Q: The target is an acyl carrier protein from Nocardia: MRTLVLAQQGALVVDWLTARVADHLDRSARDIDPTLPLAELGLDSVSAVNICGEIEDEWDLDLDPTIVFEYPTILDLAVYITDQVADRLGLAA

The starting binder is this nanobody: EVQLVESGGGLVQPGGSLTLSCAASGSTFNIKVMAWYRQAPGKKRELVAGIKSSGRTFYMDSVKGRFTISRDNAKNSVYLQMNSLRAEDTAVYYCAARLRRRSYSARVQRYWGQGTLVTVSS

Predicted structure:
Amino acid sequence: MRTLVLAQQGALVVDWLTARVADHLDRSARDIDPTLPLAELGLDSVSAVNICGEIEDEWDLDLDPTIVFEYPTILDLAVYITDQVADRLGLAA
Amino acid sequence: EVQLVESGGGLVQPGGSLTLSCAASGSTFNIKVMAWYRQAPGKKRELVAGIKSSGRTFYMDSVKGRFTISRDNAKNSVYLQMNSLRAEDTAVYYCAARLRRRSYSARVQRYWGQGTLVTVSS
């Protein structure tokens, strides 16, 4: 149950992040490669920090905004966010 | 509406120190983050450091150990102590405030100060 719940949440987070990045870049979500660093996609530092704030609002988290540079791809961020949500909800062992 | 006023920029020698100040006024209740960005000539504006309403501070690796951010809640002000300054720290420094979104349909509100120039030169 825990592993399946985290995998389902991870997929939702990837889709959500892709849509947010696409919106900040004024591009279609279909054109966003989630394996590329945000900087290579064209996202500037201001927009990356703004996306961090949107993550906090969406999942009720309190994050260090510099994590968008430490976990620089959508996939990296999705794993990080999924772990943070699990920790907040007590699902992590 | 939030107004931000920076001060404290100037010319310093390498290894020197400066303290930047940012005073916020207006509707400051909903400020979640106050942060410093900088922009060198020909470069994009980049994050430097900040402090969240929770008191949590954060720093980019390039300034960690040299810069310290602090806050005076009574004055709605943040301060950036910059030590061991290097030529690469030369930039216009901007204070920014990010507010809580009022709803999902509202865009994230961010306010900028006018900027204060820091020049690190022999």

What does the site look like?

A: It is largely helical. The target offers an acidic stretch, including Glu54, Glu56, Asp57, Asp62 and Asp64, and nonpolar surfaces at Val46, Val49, Pro65 and Phe69. Numbering runs sequentially along each chain, not by an antibody scheme. All structures and effects on binding here are computed predictions, not measurements.

Q: The first trial pairs Tyr59→Val in the binder's CDR2 with Arg101→Gln in CDR3. What happens?

A: The pair is predicted to weaken binding greatly, so the start remains the incumbent, the best design so far. Tyr59 only grazes target Thr66, and Arg101 target Glu54 and Asp57. The variant cannot be placed reliably on the target, and such light contacts don't explain why.

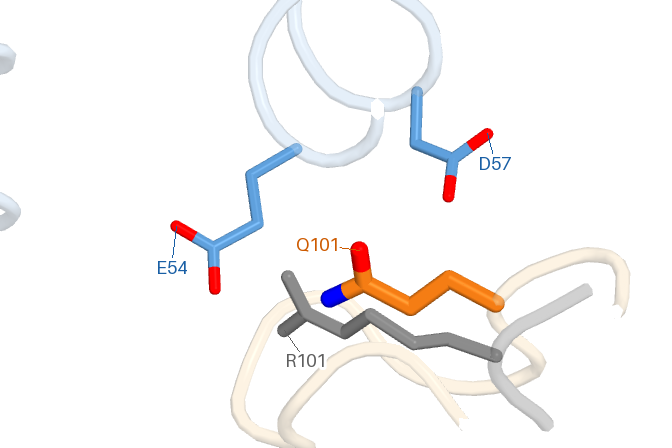
Arg101→Gln near target Glu54 and Asp57, with the old side chain gray, the new one orange and target residues blue. Here and below, any dashes link polar atoms that lie close in one sampled model; only those that persist from model to model count as bonds in the text.

Q: What about Ser103→Gly in CDR3?

A: It is expected to help, and becomes the incumbent. Neither residue keeps a contact with the target. Elsewhere, binder Arg98 gains packing on target Gly53 and a salt bridge to Asp57, while binder Arg45 replaces Arg110 against target Val46. Glycine's backbone freedom may let the loop settle better.

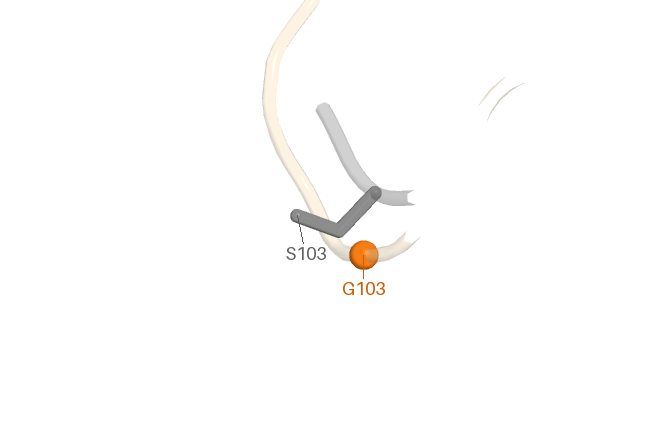
Ser103→Gly, with no target residue near enough to draw.

Q: And Arg107→Asn, in the same loop?

A: That is a predicted loss, so arginine stays. Arg107 forms a salt bridge with target Asp23, despite the positive target Arg20 nearby. The shorter, neutral asparagine holds no contact, and binder Arg101 and Ala106 lose contacts too, suggesting that the bridge helps anchor CDR3.

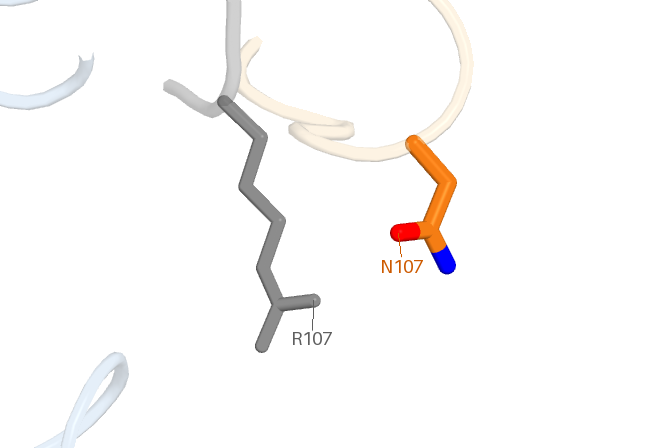
Arg107→Asn, with the old binder laid onto the new pose.

Q: How does Tyr59→Arg fare?

A: Predicted binding is essentially unchanged, and the incumbent keeps tyrosine. Either side chain just brushes target Thr66, so the added charge seems to find no partner.

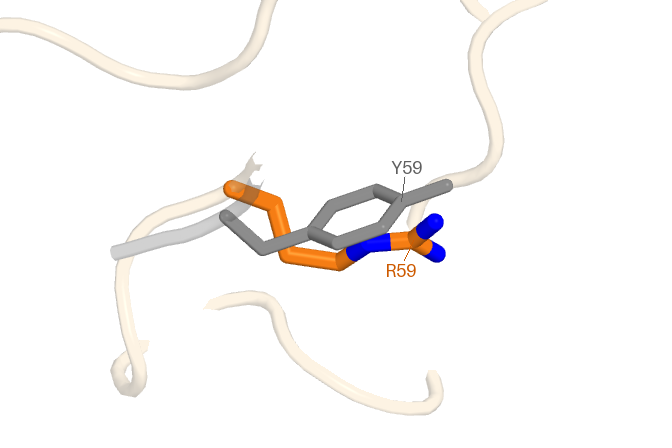
Tyr59→Arg, with no target residue within drawing range.

Q: What does Arg110→Thr do in CDR3?

A: It is computed to be about neutral and is not kept. Both residues hydrogen-bond to target Asn50, so the charge appears dispensable. Binder Arg101 and Val108 gain backbone hydrogen bonds to target Asp57 and Glu54 respectively, while binder Arg98 loses its bridge to Asp57.

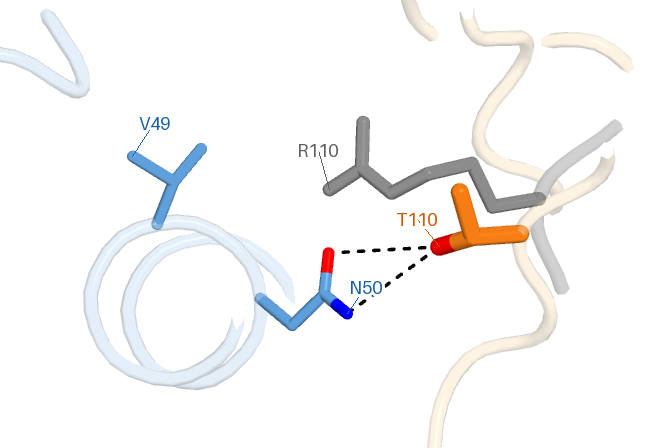
Arg110→Thr beside target Val49 and Asn50.

Q: Suppose Lys52→His in CDR2 comes with Arg98→Ser in CDR3?

A: The predicted loss is large, and the incumbent stands. Lys52 forms salt bridges with target Glu56 and Asp62 and hydrogen-bonds to the Leu63 backbone. Arg98 rests on target Gly53 and bridges to Glu56 and Asp57. The variant has no dependable pose. Removing long, positive side chains from an acidic patch is the likely cause, though this trial cannot apportion it.

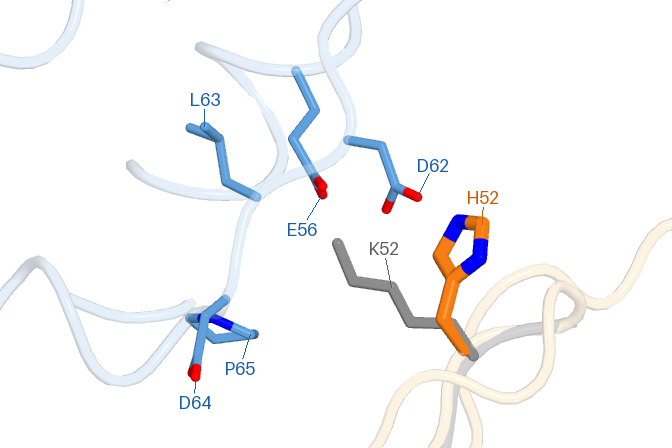
Lys52→His overlaid on the earlier pose, with target Glu56, Asp62, Leu63, Asp64 and Pro65.

Q: What comes of Val108→Pro in CDR3?

A: It is expected to hurt, so valine stays. Val108 nestles against target Asn50, Gly53 and Glu54, whereas proline merely skims Asp57. Binder Phe58 gains packing on target Thr66, but binder Ala106 leaves target Arg20. Valine probably fits the space that Gly53, lacking a side chain, leaves on the helix.

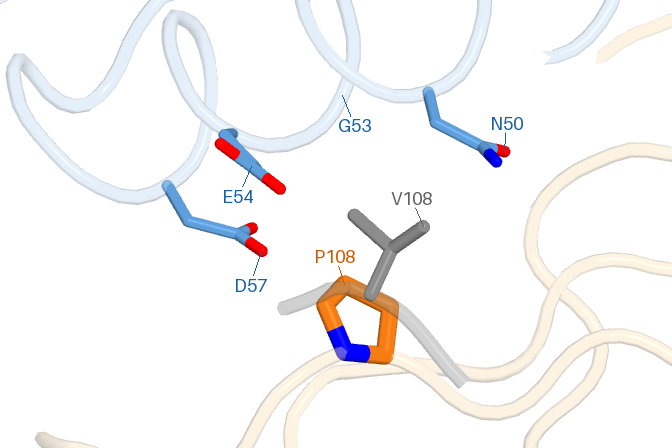
Val108→Pro with target Asn50, Gly53, Glu54 and Asp57.

Q: And Val108→His?

A: This is computed to be unfavorable and is dropped. Histidine replaces valine's packing with no lasting contact. Binder Arg101 also loses target Asp57 and Glu58, and binder Ala106 loses target Arg20. The larger, polar ring may displace the loop.

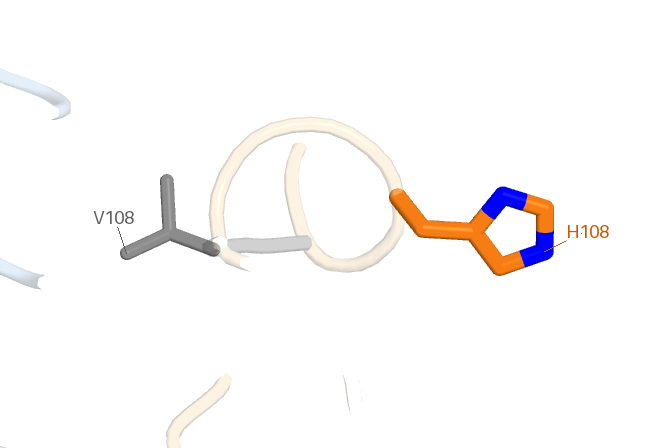
Val108→His, with the old binder superimposed on the new pose.

Q: What about Arg110→Leu?

A: Leucine is predicted to strengthen binding and joins the incumbent. It trades the hydrogen bond to target Asn50 for packing against that residue, and binder Val108 gains a backbone hydrogen bond to target Glu54. Threonine brings that backbone bond too without a predicted gain, so leucine's nonpolar packing may be the difference.

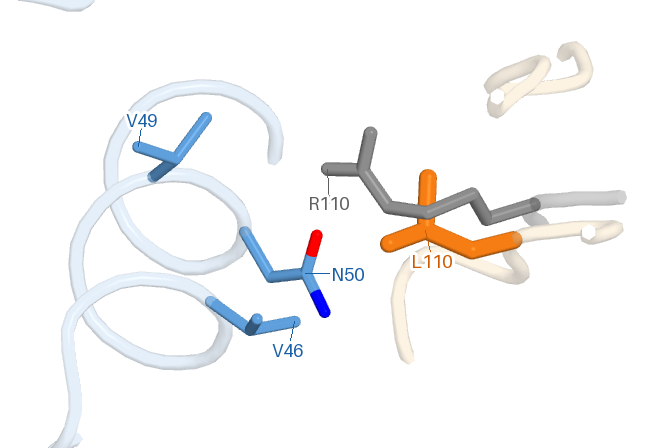
Arg110→Leu with target Val46, Val49 and Asn50.

Q: How do Lys52→Phe and Val108→Ser fare together?

A: They are predicted to diminish binding sharply, and neither is kept. The binder adopts another pose. Phe52 lies against target Phe69 and Glu70, instead of lysine's partners Glu56 and Asp62, and Ser108 leaves valine's site to graze target Tyr80. Losing both the charge pairing and the helix packing plausibly unseats the binder.

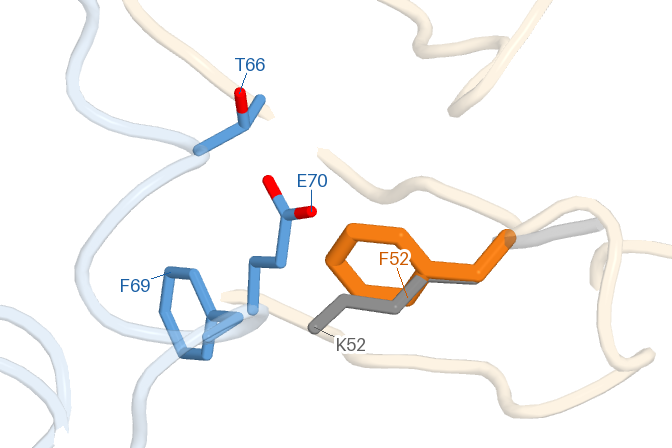
Lys52→Phe near target Thr66, Phe69 and Glu70, with the old binder laid onto the new pose.

Q: What does Val108→Tyr do?

A: It gives a predicted loss, leaving valine in place. Tyrosine still packs against target Gly53 and Glu54 and adds a hydrogen bond to Asp57, but gives up Asn50 and the backbone bond to Glu54. Binder Arg45 and Arg101 lose packing too. The new bond apparently cannot pay for a poorer fit.

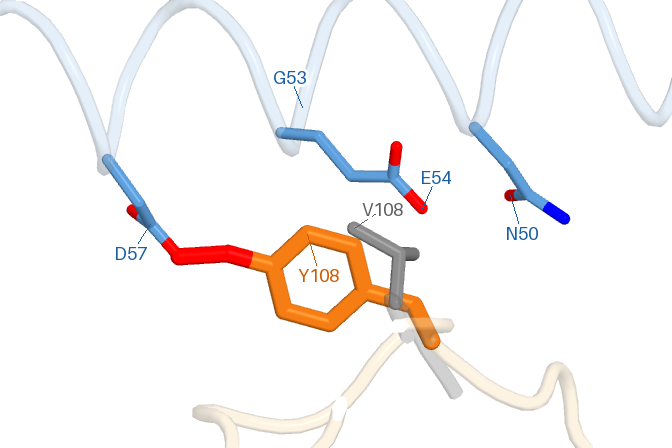
Val108→Tyr with target Asn50, Gly53, Glu54 and Asp57.

Q: And Met34→Ile in CDR1 with Arg56→Tyr in CDR2?

A: The pair is computed to be favorable, and both enter the incumbent. Neither residue at binder position 34 steadily touches the target. Arg56 hydrogen-bonds to the backbone of target Asp62 and packs against Asp64; tyrosine both packs against and hydrogen-bonds to Asp64. Binder Phe58 gains packing on target Thr66. The visible changes lie in CDR2, but an indirect contribution from Ile34 cannot be excluded.

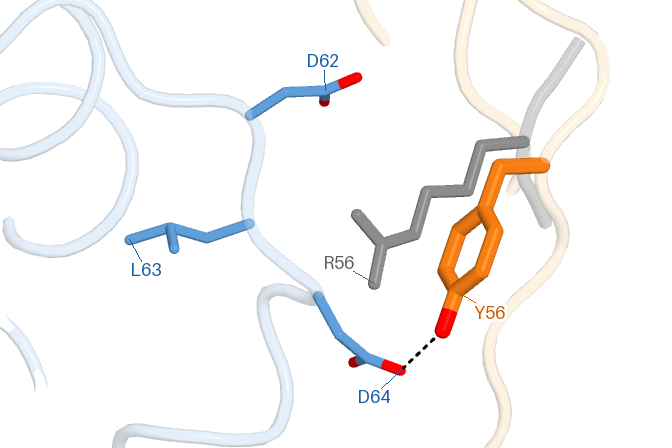
Arg56→Tyr beside target Asp62, Leu63 and Asp64.

Q: What follows from Thr57→Ile in CDR2 plus Leu110→Thr?

A: Together they are expected to hurt, so the incumbent holds. Binder position 57 has no stable target contact either way. Thr110 swaps leucine's packing on target Asn50 for a hydrogen bond. Binder Lys52 loses packing on target Pro65, while binder Arg101 gains a backbone bond to target Asp57. This fits a preference for leucine, although Ile57 may contribute.

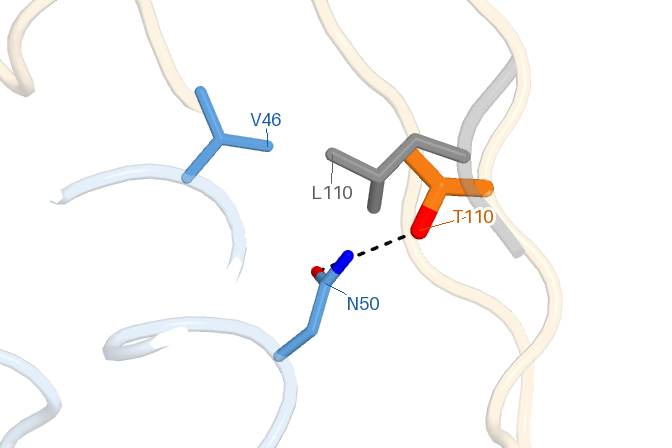
Leu110→Thr near target Val46 and Asn50.

Q: How about Arg98→Asn with Val108→Asn?

A: Binding is predicted to weaken, and both are set aside. Asn98 hydrogen-bonds to target Asn50, replacing arginine's bridge to Glu56 and packing on Gly53. Asn108 only brushes the surface that valine packs against, and binder Arg101 and Leu110 lose their packing. CDR3 seems to sit more loosely.

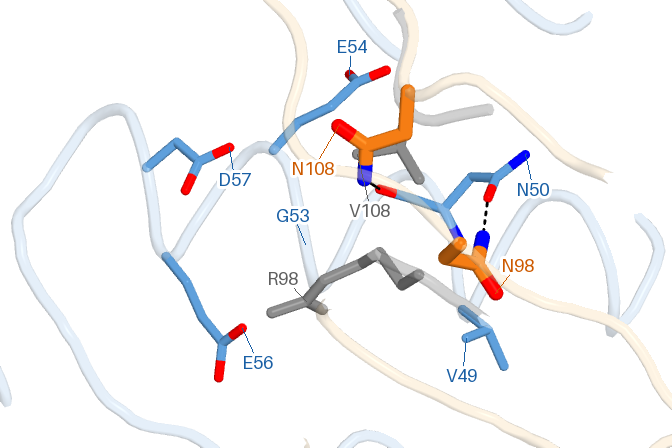
Arg98→Asn and Val108→Asn with target Val49, Asn50, Gly53, Glu54, Glu56 and Asp57.

Q: And Lys52→Gly with Val108→Arg?

A: That is computed to be strongly unfavorable, and the incumbent is unchanged. No reliable pose emerges. Glycine cannot supply lysine's salt bridges, and arginine is probably too long for valine's site, but their effects cannot be separated.

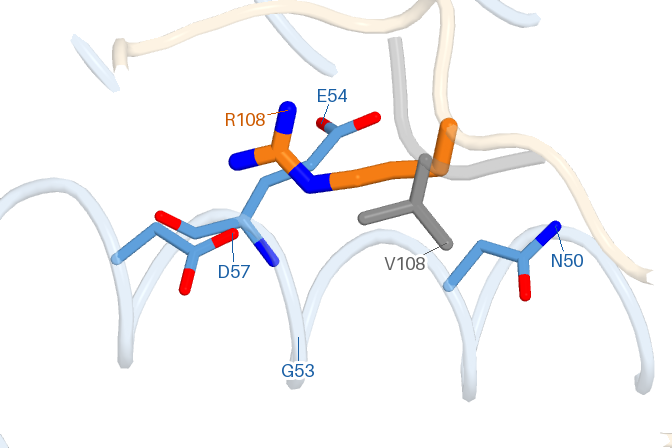
Val108→Arg overlaid on the earlier pose, with target Asn50, Gly53, Glu54 and Asp57.

Q: What does Arg98→Asn do alone?

A: It brings a large predicted loss, so arginine stays. A hydrogen bond to target Asn50 again replaces the contacts with Glu56 and Gly53. Binder Val108 also loses its hold on target Glu54, and binder Lys52 its packing on target Pro65, suggesting that Arg98 supports neighboring contacts. The contacts don't explain why the loss is milder when Val108→Asn accompanies it.

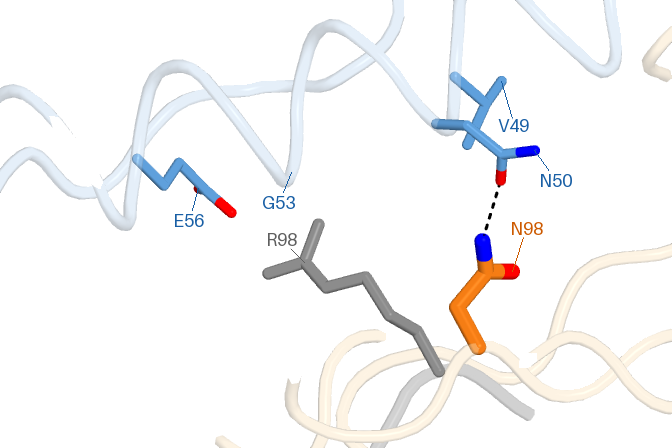
Arg98→Asn with target Val49, Asn50, Gly53 and Glu56.

Q: Which design comes out best overall?

A: The one carrying Met34→Ile, Arg56→Tyr, Ser103→Gly and Arg110→Leu. It is predicted to bind far better than the start, with a confidently modelled interface.

Its sequence is: EVQLVESGGGLVQPGGSLTLSCAASGSTFNIKVIAWYRQAPGKKRELVAGIKSSGYTFYMDSVKGRFTISRDNAKNSVYLQMNSLRAEDTAVYYCAARLRRRGYSARVQLYWGQGTLVTVSS

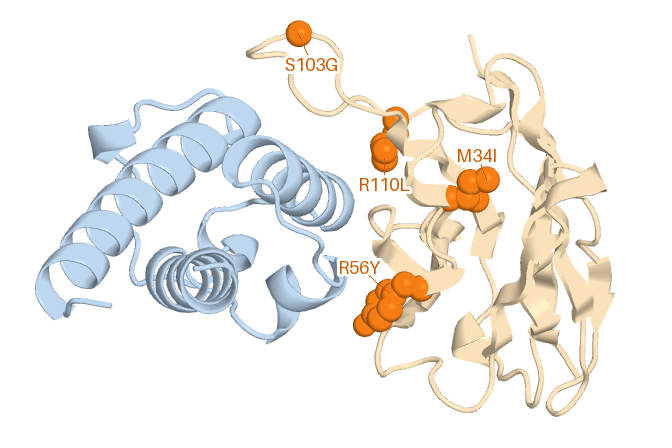
The whole final complex, with the target pale blue, the binder pale orange and side chains that differ from the start as orange spheres.

Q: So what does this target want from a binder?

A: The predictions favor long, positive side chains facing its acids. Binder Arg98 pairs with target Glu56, binder Arg107 with target Asp23, and binder Lys52 with target Glu56 and Asp62, though Lys52 is only changed in paired mutations.

Against the target helix from Asn50 to Glu54, they favor aliphatic packing from binder Val108 and Leu110, with glycine at 103 in the same loop. Binder Tyr56 against target Asp64 is favored in company with Ile34.

Other modelled contacts go untested. Binder Lys32 bridges to target Asp57. In the framework, Tyr37, Arg45 and Trp112 gather around target Val46, and binder Leu47 meets target Ser45 and Val49. Binder Phe58 and Met60 cover target Pro65, Thr66 and Phe69.

The predictions argue against shortening and neutralizing the salt-bridging residues at binder positions 52, 98 and 107, and against proline or bulky rings at 108. They also discourage giving up a salt bridge or snug packing just to gain a hydrogen bond.